Engineer: This site, on a death domain-containing protein from Pteriomorphia, mixes greasy side chains with polar groups and exposed backbone. How does a 65-residue minibinder cover the first without leaving the others short of hydrogen bonds?

The target is: MGKKSPQKLDKAQNSASQQSSSTSALKKEAAVLKDTSLAVLSRELGALDKHSGLMLGMYLNVPNTTIVNIANAASDDGYSDVSDRTRIDTTQKILLTWKDSWKDMRPKIKEREKVKELARAVTEMGKSEMASVITEKHGENAELTADAFTGLTS

The starting binder is: SEEELKELLAILRKIVRRLAKEGKSLTDIFKVVIKELSEKYSIELLNSPEVNRELLKSFKEYEKQ

The two are predicted to dock like this:
């Protein structure tokens, strides 16, 4: 029943391949957006300084009240004197909230567009080399790893 | 409205400038913004991307190291 002609098949092969890849890409989460990858990014940003994780959330357009609620849950003193672990955990919760925000979007957003948004936000916060790592790993269908960020966050 | 947003952004700049000069954290600054402005402006407007951008811009300009 696969009755595509050779000339139609050239276009249909590209279309079928693109459609199949597009369908699979829409159903399959980008490796750089998996919870494990976001945990790595959270560790790199949260350990860097007090503000980078919160700023990333804001550049990703996570609502400010959500960011404040997450930070308050992590610290009783308004996020003033927080450990690296608290900064990392807070950043991770913000990133997971951001990822979850796409679930109800209509029309559904391709994983590629979510990755572009993450890379844009990281670039806007001044971490262009980290954004390049994210884009590169996405092109490789690979997860983020701590060694990929070596020397970028010191 | 756009007039409402413009008014909000002007007030926001003043609040953020004052508190950033005092060394307040980004979280504390936004708590003050919500506390002082939520009676006049909707939470939806206060959570808008435009407010986020202005808050970040103002904070980075006036942050103490």
């Amino acid at each position: 029943m696969g009755k595509k002609s050779p000339q139609k098949l050239d276009k249909a092969q590209n279309s079928a391949s693109q459609q199949s890849s597009s369908t699979s890409a829409l159903k399959k989460e980008a490796a750089v957006l998996k919870d494990t990858s976001l945990a790595v990014l959270s560790r790199e940003l949260g350990a860097l300084d007090k503000h980078s994780g919160l700023m990333l959330g804001m550049y990703l357009n996570v609502p400010n009240t959500t960011i404040v609620n997450i930070a308050n849950a992590a610290s009783d003193d308004g996020y003033s004197d927080v450990s690296d672990r608290t900064r990392i955990d807070t950043t991770q919760k913000i990133l997971l909230t951001w990822k979850d925000s796409w679930k109800d979007m209509r029309p559904k957003i391709k994983e590629r567009e979510k990755v572009k948004e993450l890379a844009r936000a990281v670039t806007e916060m001044g971490k262009s080399e980290m954004a390049s790592v994210i884009t590169e790993k996405h092109g490789e269908n690979a997860e983020l790893t701590a060694d990929a960020f070596t020397g970028l966050t010191s | 409205s756009e007039e409402e947003l413009k008014e909000l952004l002007a007030i926001l700049r003043k609040i953020v400038r004052r508190l950033a000069k005092e060394g307040k954290s980004l979280t504390d600054i936004f708590k003050v913004v919500i506390k002082e402005l939520s009676e006049k402006y909707s939470i939806e407007l206060l959570n808008s991307p435009e407010v986020n951008r202005e808050l970040l811009k103002s904070f980075k300009e006036y942050e103490k190291q």

Analyst: All structures and binding effects here come from a model, with nothing measured. Each step edits the working design, the best binder so far, and is judged against it. Only improvements carry forward.

Engineer: Take N47D/P49Q/L55F. Binder Asn47 hydrogen-bonds to the backbone of target Asn64 and Thr65, Pro49 meets target Asn61, and Leu55 meets target Met58.

Analyst: Computed binding goes up sharply, and all three edits are kept. Those contacts persist, while binder Thr27 and Ile34 gain target Leu54 and Val68. Aspartate's charge may suit the backbone NH groups where a target helix begins, though no edit is isolated.

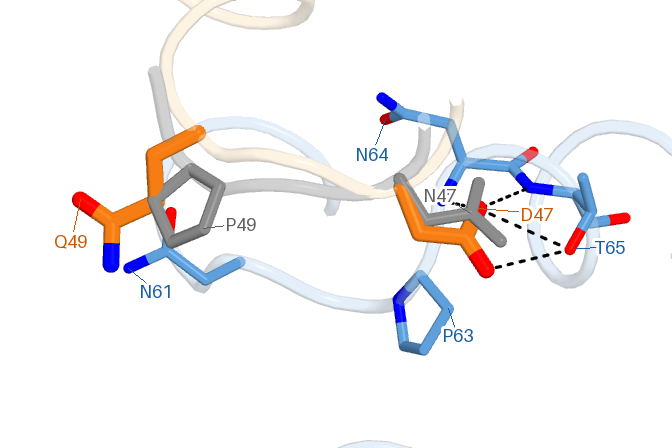
N47D and P49Q beside target Asn61, Pro63, Asn64 and Thr65, with old side chains gray, new ones orange and target residues blue. Throughout, dashed lines are the polar contacts of just the one model drawn; the text goes by what most predictions agree on, which may be fewer bonds.

Engineer: And F30M/K31V/E63H? Phe30 lies against target Met58, Asn64, Ile67 and Val68, Lys31 hydrogen-bonds to target Asn72, and Glu63 grazes target His51.

Analyst: This is predicted to weaken binding. Met30 misses Ile67, Val31 trades the Asn72 bond for contact with Val68, and His63 stays marginal. Either loss could be responsible.

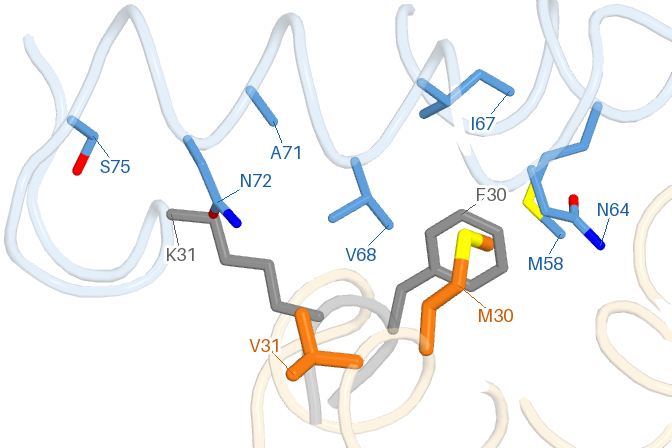
F30M and K31V with target Met58, Ile67, Val68 and Asn72.

Engineer: What about D47I/Q49R? Asp47 bonds to the target backbone at Asn64 and Thr65, and Gln49 rests on target Asn61.

Analyst: The variant is far less likely to bind, by the model, which cannot place it reliably. Isoleucine's side chain accepts no hydrogen bonds, a plausible cause, although the arginine may contribute.

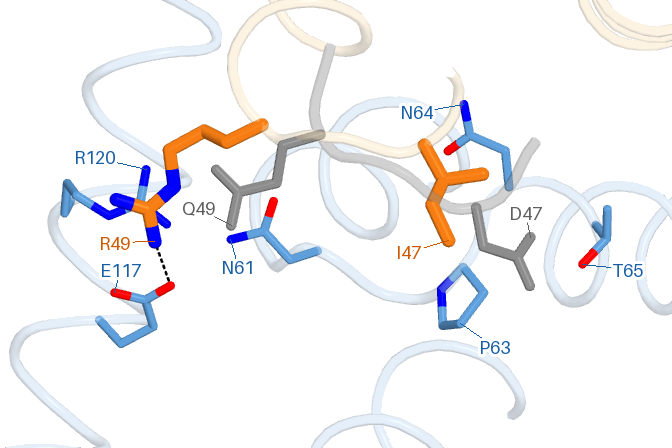
D47I and Q49R with target Asn61, Asn64, Thr65 and Arg120.

Engineer: N52L changes an asparagine that hydrogen-bonds to target Asn64 and the backbone of target Met58.

Analyst: Computed binding goes down. Leu52 touches Met58 but makes neither bond, and binder Phe55 and Leu56 lose their hold on Met58. The amide probably helps position this helix.

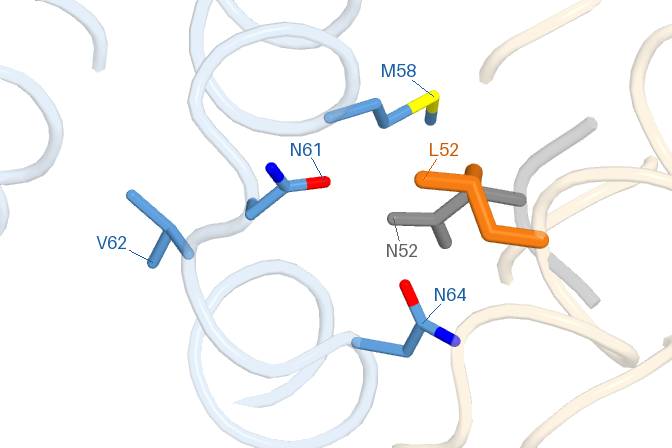
N52L with target Met58, Asn61, Val62 and Asn64.

Engineer: How does K31A fare? Lys31 lies along target Ala71 and bonds to target Asn72.

Analyst: It is expected to be a weaker binder. Ala31 only brushes target Val68 and Asn72, suggesting that lysine's reach, its polar tip or both are useful.

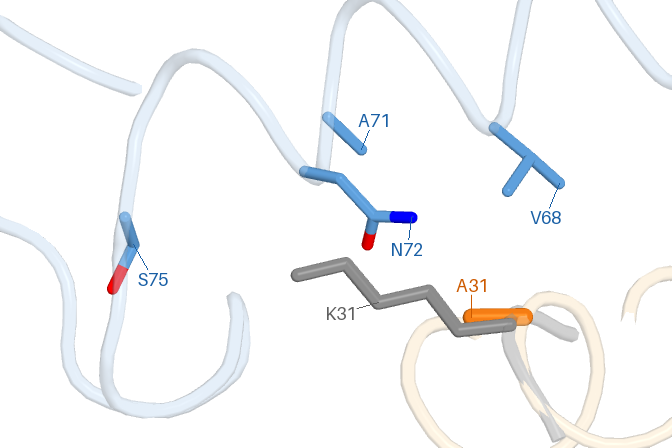
K31A with target Val68, Ala71, Asn72 and Ser75.

Engineer: And K60F, where Lys60 hydrogen-bonds to target Tyr59?

Analyst: Computed binding falls steeply, and no dependable bound arrangement emerges. Phenylalanine cannot make that bond, and its rigid ring may fit poorly where a flexible chain lay.

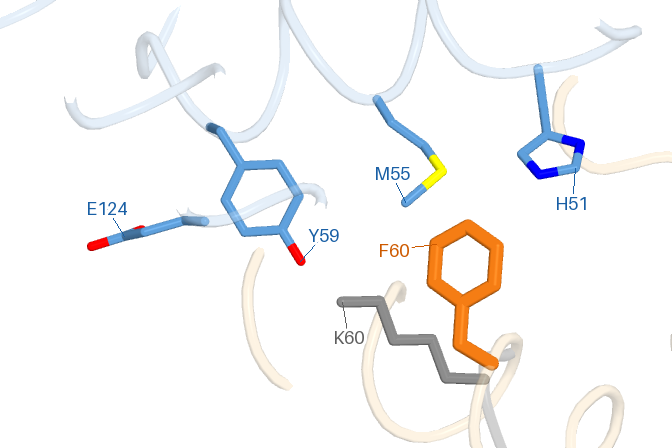
K60F, laid onto the earlier design's pose, with target His51, Met55, Tyr59 and Glu124.

Engineer: Consider D28A/L46F/L56K. Asp28 skims target Gly78. Leu46 touches target Thr65 and has a backbone hydrogen bond with target Asn64. Leu56 sits among target Met55, Met58 and Tyr59.

Analyst: By the model, binding is far less likely, and the binder's placement is uncertain. A charge at 56, among greasy groups, is a reasonable suspect, but the other edits cannot be cleared.

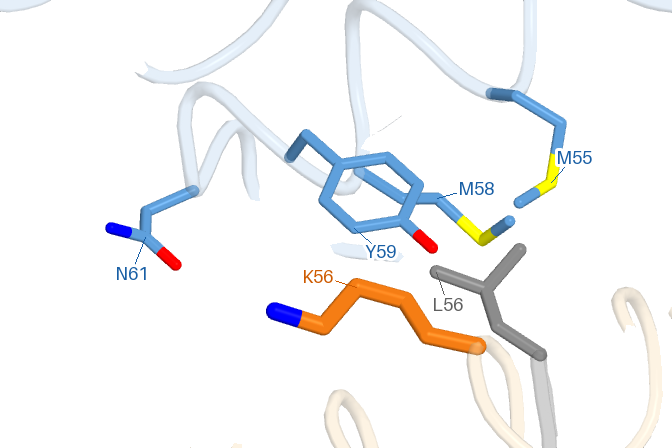
L56K with target Met55, Met58, Tyr59 and Asn61.

Engineer: I34V shortens a side chain touching target Asn64 and Val68.

Analyst: Computed binding is about level, so Ile34 stays. Val34 still reaches Val68, which suggests the Asn64 contact adds little.

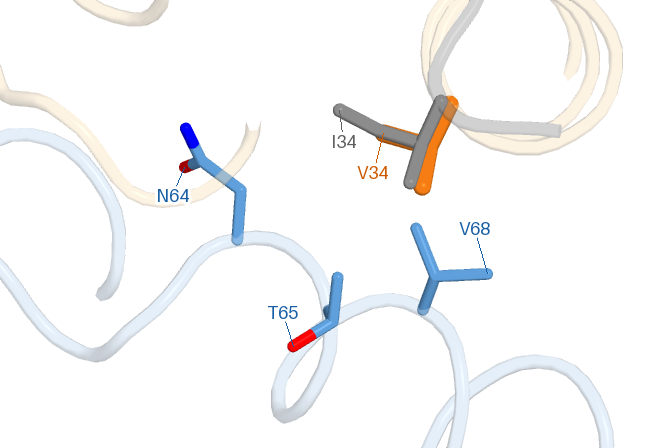
I34V with target Asn64, Thr65 and Val68.

Engineer: What of F30M/L56Y/K60F? Phe30 spans target Met58, Asn64, Ile67 and Val68, Leu56 meets target Met55, Met58 and Tyr59, and Lys60 bonds to that tyrosine.

Analyst: A much weaker binder is expected, with no trustworthy placement to read contacts from. K60F does similar predicted harm alone, so this says little about tyrosine at 56.

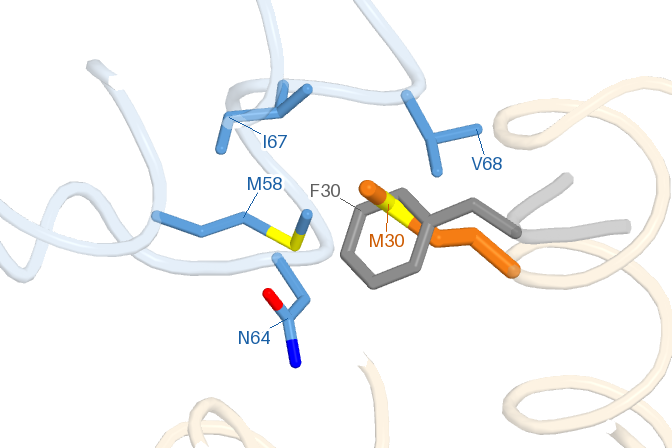
F30M with target Met58, Asn64, Ile67 and Val68.

Engineer: F55Y adds a hydroxyl to the ring resting on target Met58.

Analyst: That is predicted to weaken binding. Tyr55 keeps Met58, but binder Phe30 loses it, and binder Leu26 and Thr27 change partners. The hydroxyl may disturb the surrounding nonpolar packing.

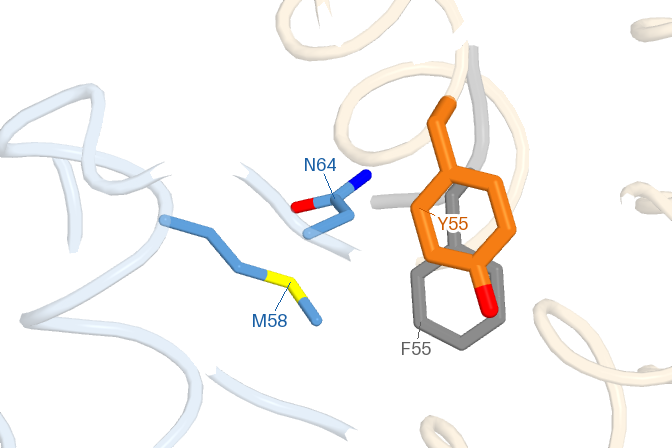
F55Y with target Met58 and Asn64.

Engineer: And K31L/L46R? Lys31 contacts target Ala71 and Asn72, while Leu46 contacts target Asn64 and Thr65.

Analyst: Computed binding drops a long way. Leu31 shifts to target Val68, Arg46 finds no lasting partner, and binder Asp47 loses its bonds to the target backbone. Dislodging that anchor probably matters, though either edit could contribute.

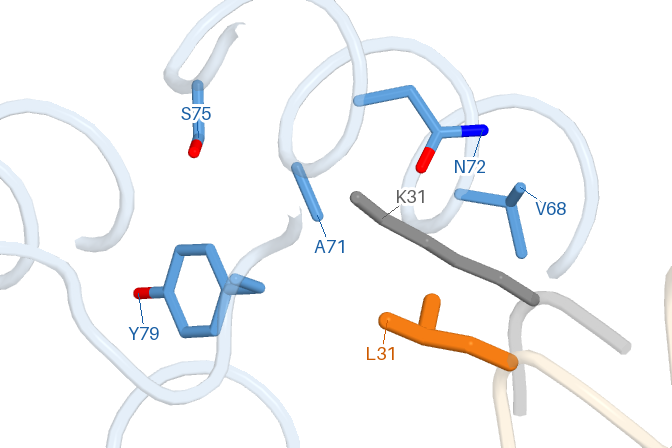
K31L with target Val68, Ala71 and Asn72.

Engineer: L56I moves the branch in a side chain touching target Met55, Met58 and Tyr59.

Analyst: It is predicted to strengthen binding and joins the working design. Ile56 keeps Met58 and Tyr59 but leaves Met55, and binder Lys60 loses its Tyr59 bond. The contacts don't explain the gain; isoleucine's shape may simply fit better.

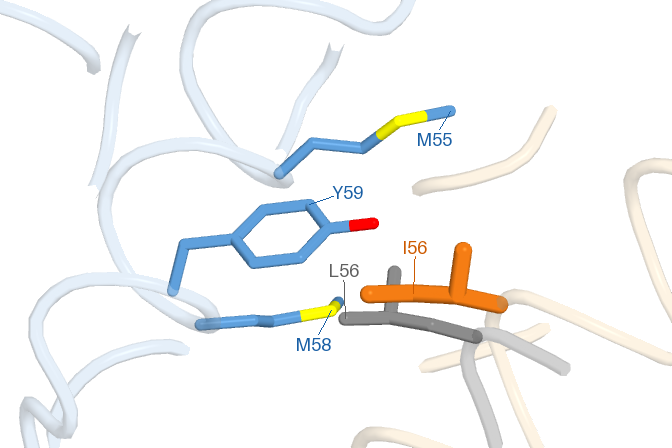
L56I with target Met55, Met58 and Tyr59.

Engineer: Take K60E/E63I. Lys60 now only grazes target Met55, Tyr59 and Met125, and Glu63 hydrogen-bonds to target His51.

Analyst: The model makes this pair far less likely to bind. Glu60 bonds to Tyr59, Ile63 meets His51, and both touch Met55, yet binder Leu26 loses His51 and Met55. The new contacts may come at the expense of the neighboring helix's fit.

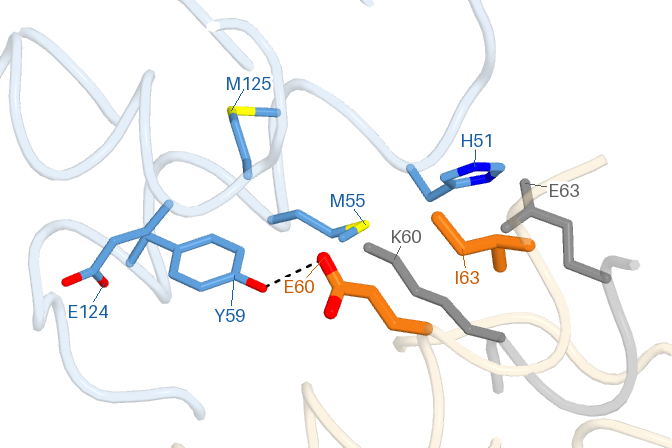
K60E and E63I with target His51, Met55, Tyr59 and Glu124.

Engineer: What about V51I/K60E? Val51 is just within reach of target Asn64, and Lys60 has those same light contacts.

Analyst: Computed binding goes down. Ile51 stays peripheral, and Glu60 only brushes target Met55. Such small contact changes leave the cause unclear.

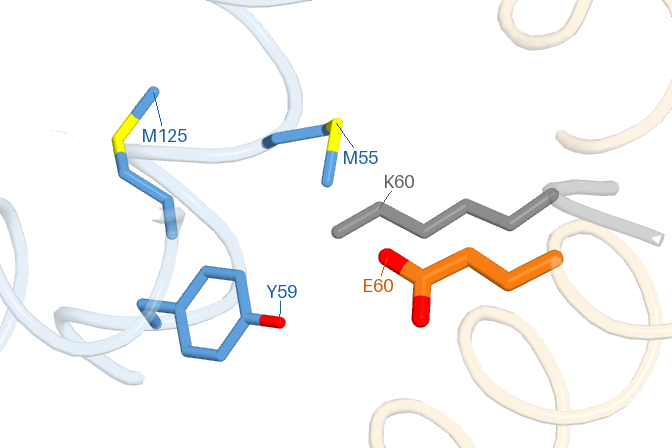
K60E with target Met55, Tyr59 and Met125.

Engineer: And S25L/S48D/Q49I? Of these loop serines, Ser25 has no stable partner and Ser48 skims target Asn64. Gln49 hydrogen-bonds to target Asn61.

Analyst: This is expected to be a much weaker binder. Leu25 reaches target Ser80, Asp48 stays marginal, and Ile49 touches Asn61 without bonding. The missing bond may matter, as may altered loop shapes.

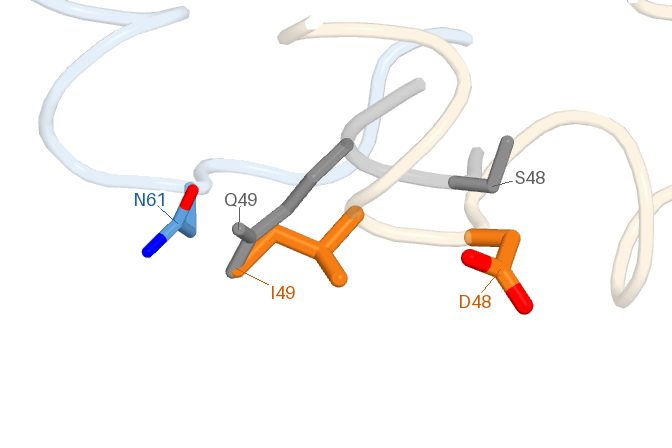
Q49I and S48D with target Asn61.

Engineer: How about F55L/E63I? Phe55 rests on target Met58, and Glu63 bonds to target His51.

Analyst: Computed binding rises greatly, and both edits are kept. The restored Leu55 holds Met58, and Ile63 lies against His51. Binder Phe30 gains target Leu54, binder Phe59 gains target Met55, and binder Asp28 bonds to target Ser80's backbone. A smaller residue at 55 may let the helices settle. Neither edit is isolated, and E63I fares badly alongside K60E, so context seems important.

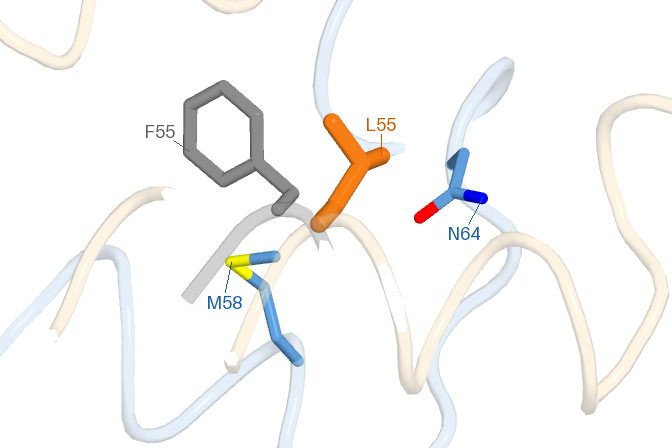
F55L with target Met58 and Asn64.

Engineer: Consider T27V/S42P/K60E. Thr27 lightly touches target Leu54 and Ala71, Ser42 has no regular target contact, and Lys60 grazes target Met55 and Tyr59.

Analyst: Predicted binding hardly moves, so the working design stands. Val27 meets target His51, Leu54 and Tyr79, and Glu60 bonds to Tyr59, but binder Phe30 loses Leu54. Gains and losses may cancel.

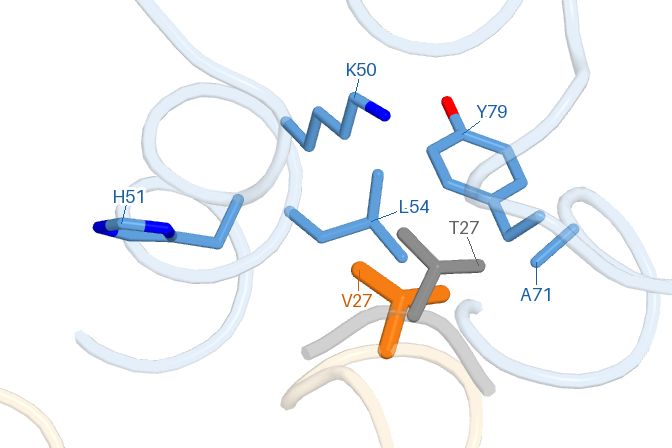
T27V with target His51, Leu54, Ala71 and Tyr79.

Engineer: And S25D/L46V? Ser25 now skims target Asp81, while Leu46 touches target Thr65 and has its backbone bond with target Asn64.

Analyst: Computed binding is essentially unchanged, and neither edit is kept. Asp25 brushes target Lys50. Val46 loses Thr65 but retains the backbone bond, perhaps the more important contact.

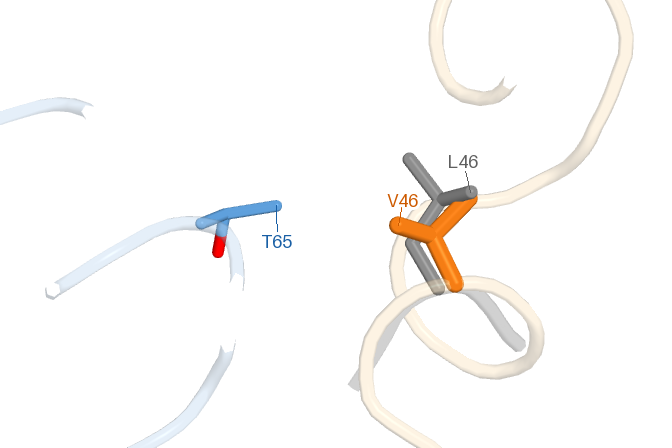
L46V with target Thr65.

Engineer: What of T27V/L46V? Thr27 grazes target Leu54 and Ala71, and Leu46 contacts target Asn64 and Thr65.

Analyst: It is about as likely to bind, by the model, and is not adopted. Val27 lies against target Leu54 and Tyr79, and Val46 keeps the backbone bond. Both positions appear to tolerate valine.

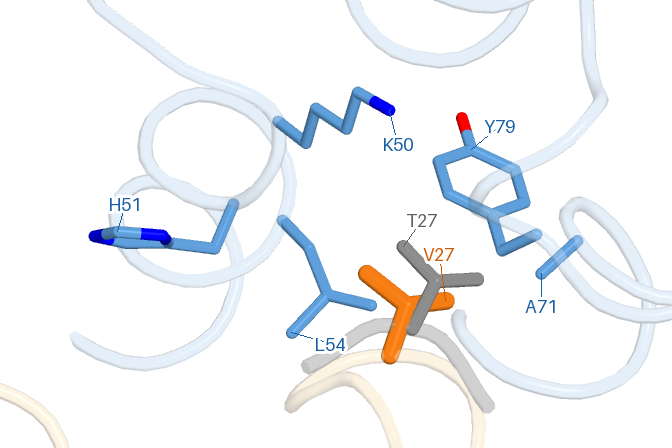
T27V with target Lys50, His51, Leu54, Ala71 and Tyr79.

Engineer: Which design comes out best overall?

Analyst: The one carrying N47D/P49Q/L56I/E63I, with position 55 back at leucine. Its interface is modelled confidently, and it is predicted to bind far better than the start.

Its sequence is: SEEELKELLAILRKIVRRLAKEGKSLTDIFKVVIKELSEKYSIELLDSQEVNRELIKSFKEYIKQ

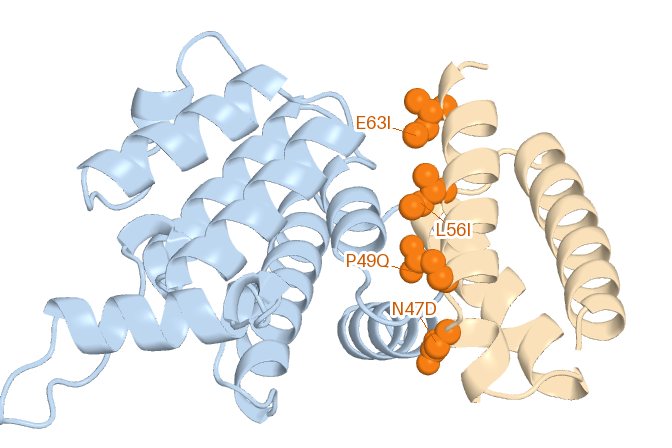
The final complex, with the target pale blue, the binder pale orange and side chains that differ from the start as orange spheres.

Engineer: So what does this target want from a binder?

Analyst: The predictions favor a nonpolar center with polar anchors around it. Binder Phe30, Leu55, Ile56 and Phe59 surround target Met58, binder Ile34 covers target Val68, and binder Leu26 and Ile63 meet target His51. For anchors, they favor binder Asp47 at the backbone of target Asn64 and Thr65, binder Asn52 at the backbone of target Met58, binder Gln49 beside target Asn61, and the long binder Lys31 reaching target Asn72.

Single edits argue against alanine at 31, leucine at 52, tyrosine at 55 and phenylalanine at 60. Combined edits warn, less firmly, against greasy residues at 47 or 49 and positive charge at 46 or 56. A new local contact is not enough to raise computed binding, so judge each edit by how the whole interface sits.